A histidine on a β-strand, flanked along the sequence by a phenylalanine and a glutamate, stood out at the site studied here. The target was a GSKIP domain-containing protein from Symbiodiniaceae, and the binder was an antibody Fv. All structures and binding effects were predicted by a model, and experiments might show otherwise.

Target: MLEPRPLAEDLYHYKEHYQDMFHELEIIRAVPGEPTAHFRLVSRLPSRRTVEVLLSESAFHVQKDSQEESTLRDAKFESFEQLLSSLDGAEVFGTRLCDLVSQRLREDAGDAKSEADDADL

Starting Fv: VH: QVQLQQSGAELVKPGASVKLSCTPSGFYYNDLVIQWVKQRPEQGLEWIGRINLKSGKTKYDPKFQGKATITADTSSNTAYLQLSSLTSEDTAVYYCASTNGLFSSKNILFYWGQGTTVTVSS VL: DIEMTQSPSSLGVSVGEKVTMSCKSSQNLYDEDYEDNALAWYQQKPGQSPKLLIYWAEIQYSGVPDRFTGTGSGTDFTLTISSVKAEDLAVYYCQQFLRAPLTFGAGTKLELK

Co-folded model of the target and the binder:
């Protein structure tokens, strides 16, 4: 029987592989063995919308939203991509996903982009 | 629960060297960048340089080249700052600071150690 | 190097007042990859390490009280405390993280009248 992945490992995966889809992902709490993890996601400009999300094996559950009159508060999503699409809107998400795929293809060809503080990290 | 634990205060003589340590704990991943920052008494903050604990790669402010050497020990997950040829101008609190340990972050100083006071006196 | 200039150097306030302080950079801090301004604000209380308050000029770090807000872009940035509390008495530093060497302003000291 496969052991469940630690939720902390999932957050690292999202940040590592989806970093260009958002502005920042802050890990608020991600303790191995706990049934939930808690993170904050900051969308890119122009929005800079922030949400705090409780992650479980079953859902991404939005706890807080910086946007007044939030339609996302208490919403549950089954995937990180669904969360991003709802946060940024389908058109923006689709554009960014296309850019991410293009970036991945260039990285596979050896044209990788590293951390922004000039090449040495 | 995330912490950067720094070594204790140092009282040293001019011309000597000192080696300060910074040990992260409570981070889920070991791919951390440790930054070193100097603060002289009653003065502001100066960035010295940084090290990626995984790769060992460093970057320095040119003002500190020849003065500061930043290293890491992967077996203990510890960063070090060595200061050489100490003078009274090296009397300061030395902080280590880090990003949140994930790839997409700029060199934003999310976490700070408690600081190590170095006093250079004859 | 990117120079960071803060003003005023010190500021006397009463509890409950709105406070603003300025940070100016010698170069535009806009990061094209992140499409945002690479500026952070830190709070340092006496005898303590700096604490992050604001990053990317306007994003409040988690756990920071809502009364702290950052604004600005390009070369001109402002930290605002909407209603000062006694525990806000500290030195506030701005810092650019666009490129090495990372540089800080000289700080603005917030004091009670």
């Amino acid at each position: 029987m496969l052991e469940p992945r630690p939720l902390a490992e999932d957050l690292y995966h999202y940040k590592e592989h989806y970093q260009d889809m958002f502005h920042e992902l802050e890990i608020i709490r991600a303790v191995p063995g706990e049934p939930t993890a808690h993170f904050r996601l900051v969308s890119r400009l122009p929005s800079r919308r922030t949400v705090e999300v409780l992650l479980s094996e079953s859902a991404f559950h939005v706890q807080k939203d910086s946007q007044e009159e939030s339609t996302l508060r208490d919403a549950k999503f089954e995937s990180f991509e669904q969360l991003l699409s709802s946060l940024d809107g389908a058109e923006v998400f689709g554009t960014r996903l296309c850019d991410l795929v293009s970036q991945r293809l260039r990285e596979d060809a050896g044209d990788a982009k590293s951390e922004a503080d000039d090449a040495d990290l | 629960q995330v912490q950067l634990q720094q070594s204790g205060a140092e009282l040293v003589k001019p011309g000597a060297s000192v080696k300060l340590s910074c040990t992260p704990s409570g981070f889920y991943y070991n791919d951390l960048v440790i930054q070193w920052v100097k603060q002289r008494p009653e003065q502001g903050l100066e960035w010295i340089g940084r090290i990626n604990l995984k790769s060992g790669k460093t970057k320095y402010d040119p003002k500190f080249q020849g003065k500061a050497t930043i290293t890491a020990d992967t077996s203990s997950n510890t960063a070090y700052l060595q200061l050489s040829s100490l003078t009274s101008e090296d009397t300061a609190v030395y902080y280590c600071a880090s990003t949140n340990g994930l790839f997409s972050s700029k060199n934003i100083l999310f976490y700070w150690g408690q600081g190590t006071t170095v006093t250079v006196s004859s | 190097d990117i120079e960071m200039t803060q003003s005023p150097s010190s500021l006397g306030v009463s509890v409950g007042e709105k406070v603003t302080m300025s940070c100016k950079s010698s170069q535009n801090l806009y990061d094209e990859d992140y499409e945002d301004n690479a500026l952070a604000w830190y709070q340092q209380k006496p005898g303590q390490s700096p604490k992050l308050l604001i990053y990317w000029a306007e994003i409040q770090y988690s756990g920071v009280p809502d009364r702290f807000t950052g604004t600005g872009s390009g070369t001109d940035f402002t930290l605002t405390i909407s209603s000062v509390k006694a525990e806000d008495l500290a030195v506030y530093y701005c810092q650019q993280f666009l490129r090495a060497p990372l540089t800080f302003g000289a700080g603005t000291k917030l004091e009670l009248k």

H: and L: mark the heavy and light chains, each numbered sequentially, and unprefixed residues belong to the target. Each mutant was made from, and compared with, the best design so far, called the parent.

The first mutant was H:Lys106Asp + L:Tyr55Lys. The CDR-H3 lysine had grazed Asp117, while the framework tyrosine lay against Glu24 and Glu26 and hydrogen-bonded to the latter. A large predicted loss followed, with no reliable pose. Lysine complements glutamate in charge, but perhaps could not replace the ring, and the new aspartate may have repelled the target's acidic tail.

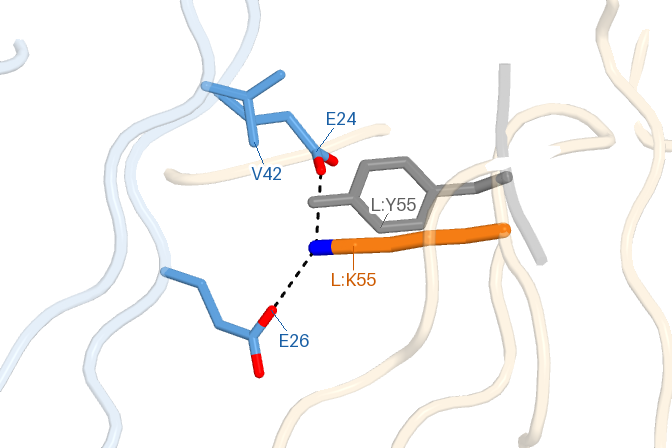
L:Tyr55Lys near Glu24 and Glu26, with the old side chain gray, the new one orange and target residues blue. Throughout, dashed lines are the polar contacts of just the one model drawn; the text follows the consensus of the predictions, so the two can differ.

H:Arg50Leu + L:Asn37Arg replaced a CDR-H2 arginine resting on the terminal Leu121 and a CDR-L1 asparagine with no stable contact. The result was a predicted loss, and the pose became uncertain. Removing a positive charge beside the acidic tail could have been responsible, as could the new arginine's bulk.

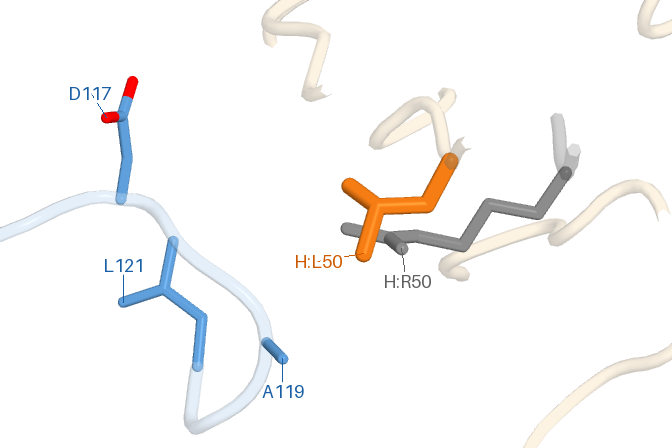
H:Arg50Leu near Asp117, Ala119 and Leu121.

H:Asn100Lys altered a CDR-H3 amide that hydrogen-bonded to Glu24 and the backbone of Leu25. This edit alone brought a large predicted loss and left no convincing pose. An amide both donates and accepts hydrogen bonds, which probably suited the strand backbone better than a charged group that only donates.

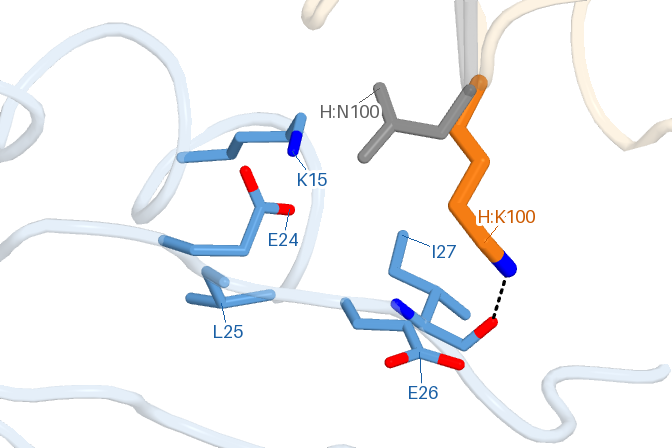
H:Asn100Lys near Lys15 and the strand from Glu24 to Ile27.

In H:Ser105Asn + L:Gln60Arg, the CDR-H3 serine had bonded to Glu24, and the CDR-L2 glutamine had bonded through its backbone to Arg40. The predicted loss was large. No dependable pose emerged, though crowding at Glu24 or repulsion between the arginines was plausible.

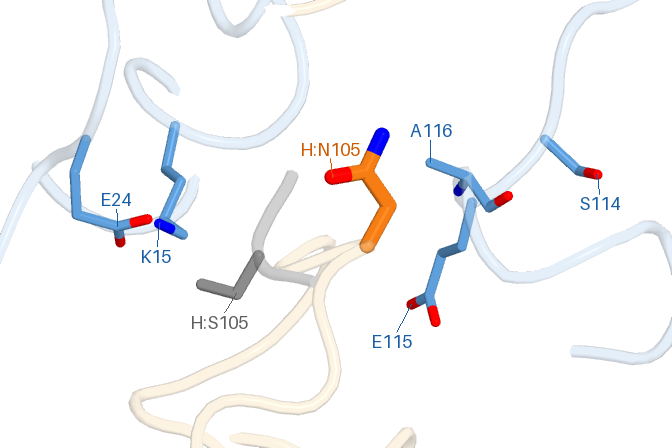
H:Ser105Asn overlaid on the parent's pose, near Lys15, Glu24 and Glu115.

H:Thr58Tyr + L:Tyr55Met changed a CDR-H2 threonine that brushed Asp120, along with the tyrosine over Glu24 and Glu26. The pair gave a large predicted loss and could not be placed with confidence. Both replacements of L:Tyr55 had now fared badly, suggesting that its ring and hydroxyl mattered, although neither was tested alone.

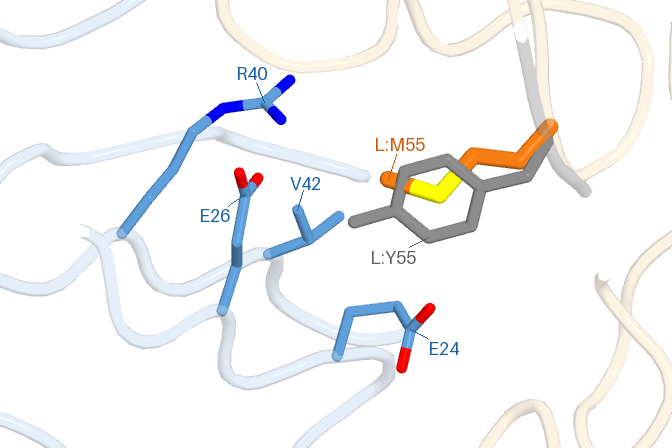
L:Tyr55Met near Glu24, Glu26, Arg40 and Val42.

Next came H:Leu102Gly + L:Asp31Tyr. The CDR-H3 leucine had leaned on Tyr12 and Lys15 in a target helix, and the CDR-L1 aspartate had no lasting partner. This was a predicted gain, and the mutant became the parent. The pose shifted: the glycine made no steady contact, while L:Tyr31 packed against Leu121 and bonded to its backbone. H:Asn52 engaged Asp117, and H:Asn100 traded its Leu25 bond for contact with Lys15. An aromatic ring likely suited the terminal leucine better than an acid, but glycine may also have freed the loop.

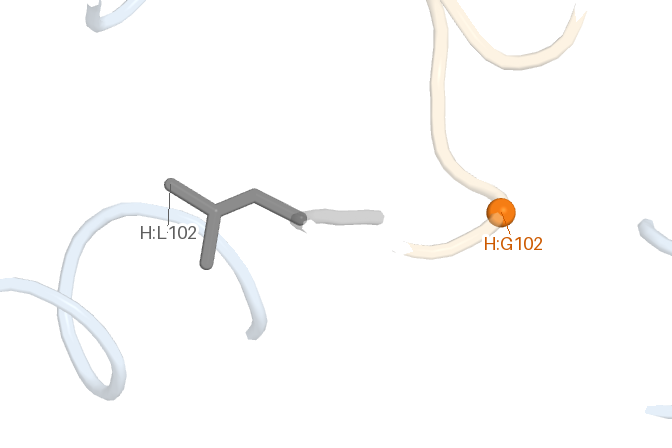
H:Leu102Gly with the parent overlaid on the mutant's pose and no target residue close enough to draw.

H:Asn52Gln lengthened the CDR-H2 amide that now touched and bonded to Asp117. Predicted binding was essentially unchanged, so the parent stayed. Glutamine merely grazed Glu115, implying that the Asp117 bond was dispensable.

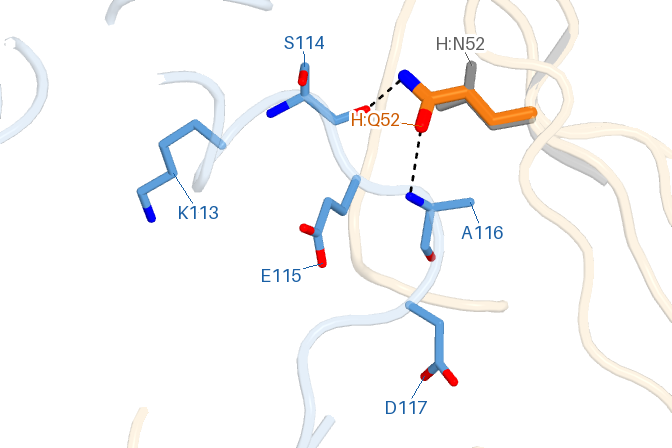
H:Asn52Gln beside the stretch from Lys113 to Asp117.

H:Ser104Asp put an acid at a CDR-H3 position in faint contact with Gln19, His23 and Leu121. The prediction was neutral, and the edit was not kept. The aspartate sat near the like charge of Glu24 and two bonds to the tail disappeared. New bonds from H:Gln1 to Arg29 and from H:Asn100 to the Ile27 backbone may have compensated.

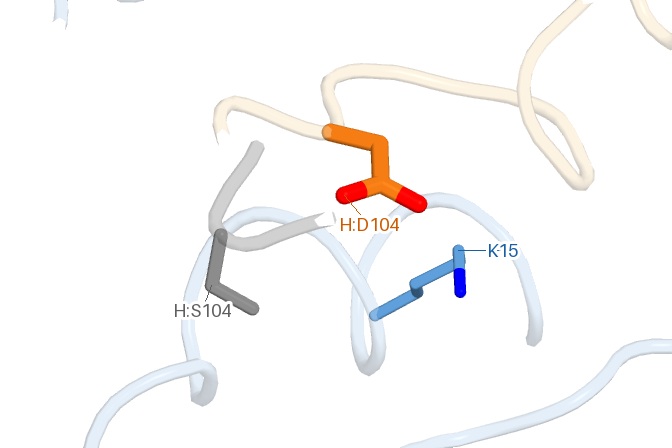
H:Ser104Asp near Lys15, with the parent overlaid on the mutant's pose.

L:Tyr34Lys exchanged a CDR-L1 ring that lay against His23. A predicted gain made this the new parent. Lysine still packed on the histidine and added a hydrogen bond to its backbone, while L:Trp56 engaged Glu24 and H:Asn100 bonded to the Ile27 backbone. A long, flexible donor apparently reached backbone that the ring had not, and its charge may have suited the acidic surroundings.

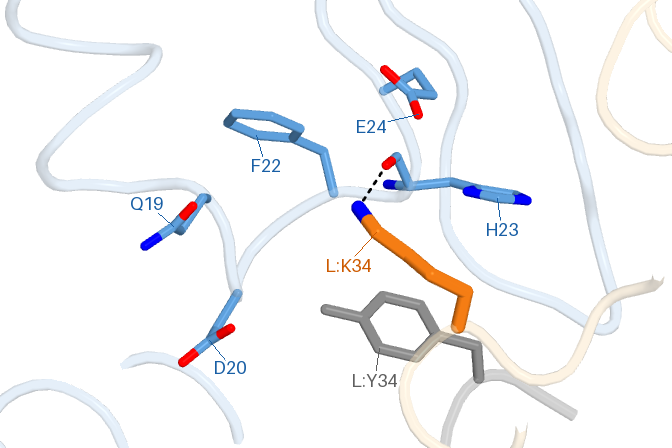
L:Tyr34Lys near Asp20, Phe22, His23 and Glu24.

L:Lys34Asn + L:Asp36Ser changed that lysine and a nearby aspartate, which bonded to His23, touched Leu45 and formed a salt bridge with Arg48. The model returned a predicted loss. Both new residues bonded to His23, and serine also to Arg48, but the backbone bond and salt bridge were gone, as was the packing of L:Trp56 on Glu24. Short neutral groups seemed poor substitutes for these charged ones.

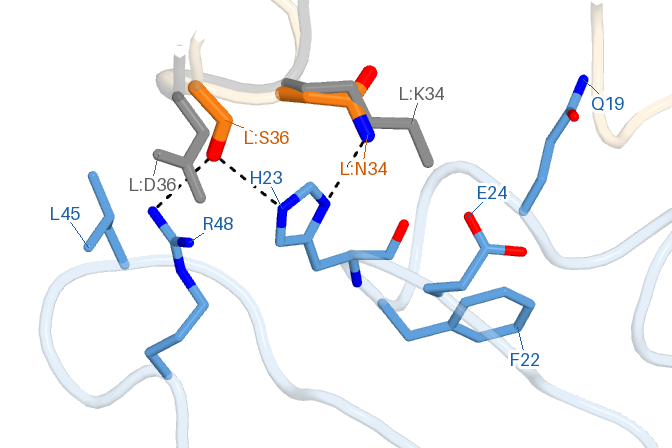
L:Lys34Asn + L:Asp36Ser around His23, Leu45 and Arg48.

H:Tyr28Asp + H:Ser105Leu involved a CDR-H1 tyrosine that covered Ala8, Glu9, Tyr12 and Pro32 and bonded to Glu9, plus a serine that by now only skimmed Glu24. Neither a predicted gain nor a loss resulted, and the parent stood. Aspartate retained only Tyr12, and leucine hardly reached Glu24. The tyrosine's broad contact evidently counted for less than its size suggested.

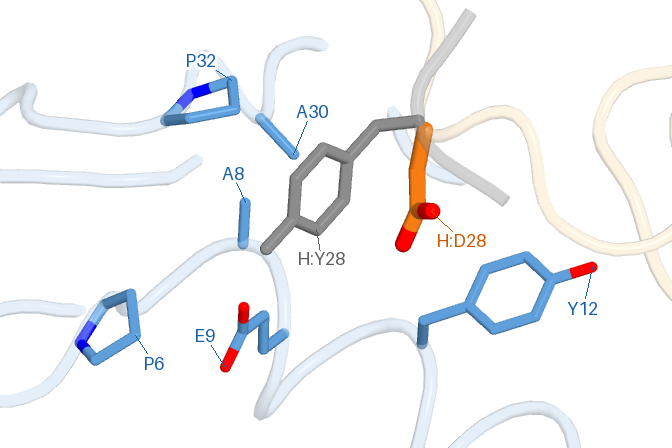
H:Tyr28Asp near Ala8, Glu9, Tyr12 and Pro32.

H:Ile108Leu reshaped a CDR-H3 side chain at the fringe of Glu24. Predicted binding held level, and the edit was dropped. Leucine made no steady contact, so there had probably been little to lose.

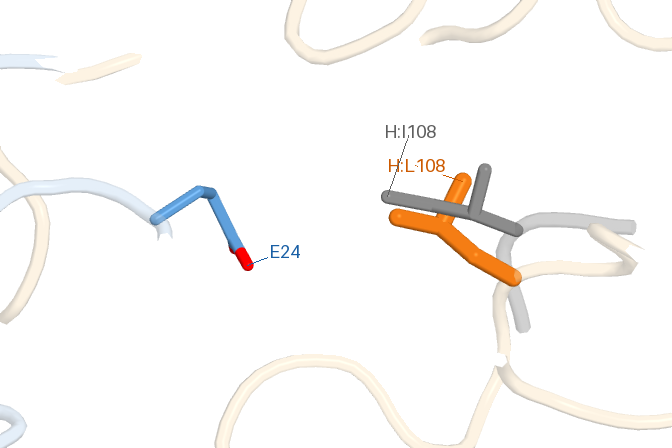
H:Ile108Leu near Glu24.

L:Tyr31Phe removed the hydroxyl from the ring resting on Leu121. The mutant was predicted to match the parent, which was retained. Phenylalanine packed on the same leucine, pointing to the ring as the useful part.

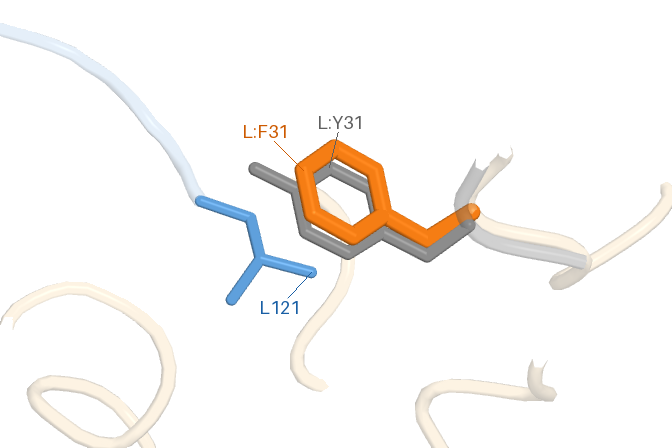
L:Tyr31Phe beside Leu121.

In H:Asn100Gln + H:Lys106Ser, the asparagine had bonded to the Ile27 backbone, and the lysine to the backbones of Asp117 and Ala119. Together the edits produced a large predicted gain and were carried forward. Glutamine kept the Ile27 bond and added packing against that residue, while serine only brushed Leu121. L:Glu35 gained a backbone bond to Arg48, though H:Arg50 lost its bond to Ala119. The longer neutral amide plausibly fitted the strand better, but its share could not be separated from the serine's.

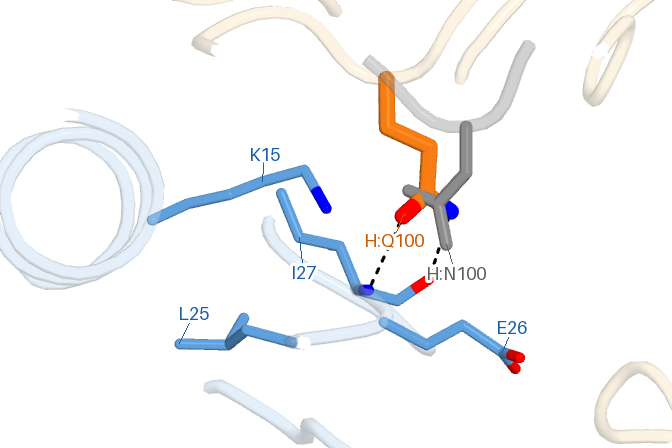
H:Asn100Gln near Lys15, Leu25, Glu26 and Ile27.

H:Tyr111Val + L:Glu35Tyr replaced a CDR-H3 tyrosine that grazed Ile27 and the CDR-L1 glutamate that touched Leu45 and bonded through its backbone to Arg48. A predicted loss left the parent in place. Valine had no stable contact, and the new tyrosine kept Leu45 but not the Arg48 bond. A salt bridge between H:Lys59 and Asp120 also vanished. Losing an acid near Arg48 may have contributed.

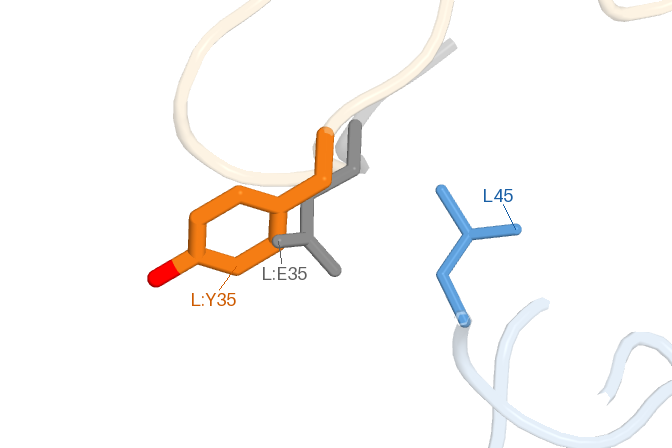
L:Glu35Tyr beside Leu45.

The best design overall carried H:Asn100Gln + H:Leu102Gly + H:Lys106Ser + L:Asp31Tyr + L:Tyr34Lys. It showed a large predicted gain over the start and a confidently modelled interface.

Final Fv: VH: QVQLQQSGAELVKPGASVKLSCTPSGFYYNDLVIQWVKQRPEQGLEWIGRINLKSGKTKYDPKFQGKATITADTSSNTAYLQLSSLTSEDTAVYYCASTQGGFSSSNILFYWGQGTTVTVSS VL: DIEMTQSPSSLGVSVGEKVTMSCKSSQNLYYEDKEDNALAWYQQKPGQSPKLLIYWAEIQYSGVPDRFTGTGSGTDFTLTISSVKAEDLAVYYCQQFLRAPLTFGAGTKLELK

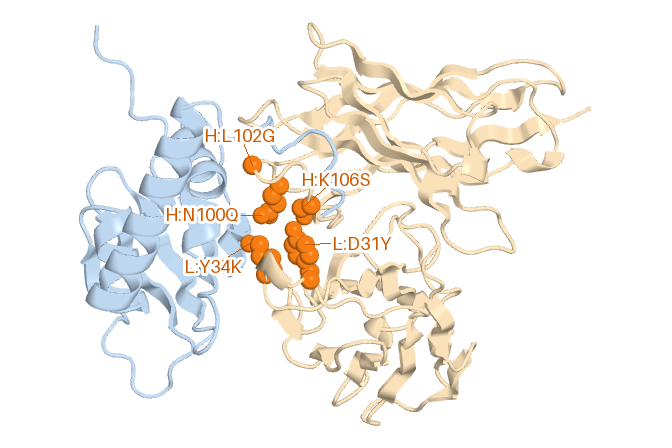
The final complex, with the target pale blue, the binder pale orange and side chains that differ from the start as orange spheres.

The predictions favored a binder anchored along the strand from His23 to Ile27. They preferred a lysine at L:34 reaching the His23 backbone, L:Tyr55 and L:Trp56 over the glutamates, and a neutral amide at H:100, with glutamine in the best design. Beside Arg48, they favored keeping the acids at L:35 and L:36. At the tail, the preferred arrangement placed an aromatic L:31 against Leu121, with H:Arg50, H:Lys57 and H:Lys59 pairing with Asp118 and Asp120. Positions H:28, H:52, H:104 and H:108 tolerated the edits tried. The changes to avoid were lysine at H:100 and, on the evidence of paired edits, removing L:Tyr55 or the charges around His23 and Arg48. Adding positive charge near an acid was not enough for a predicted gain, and side chains also seemed to need the right shape and hydrogen-bonding groups.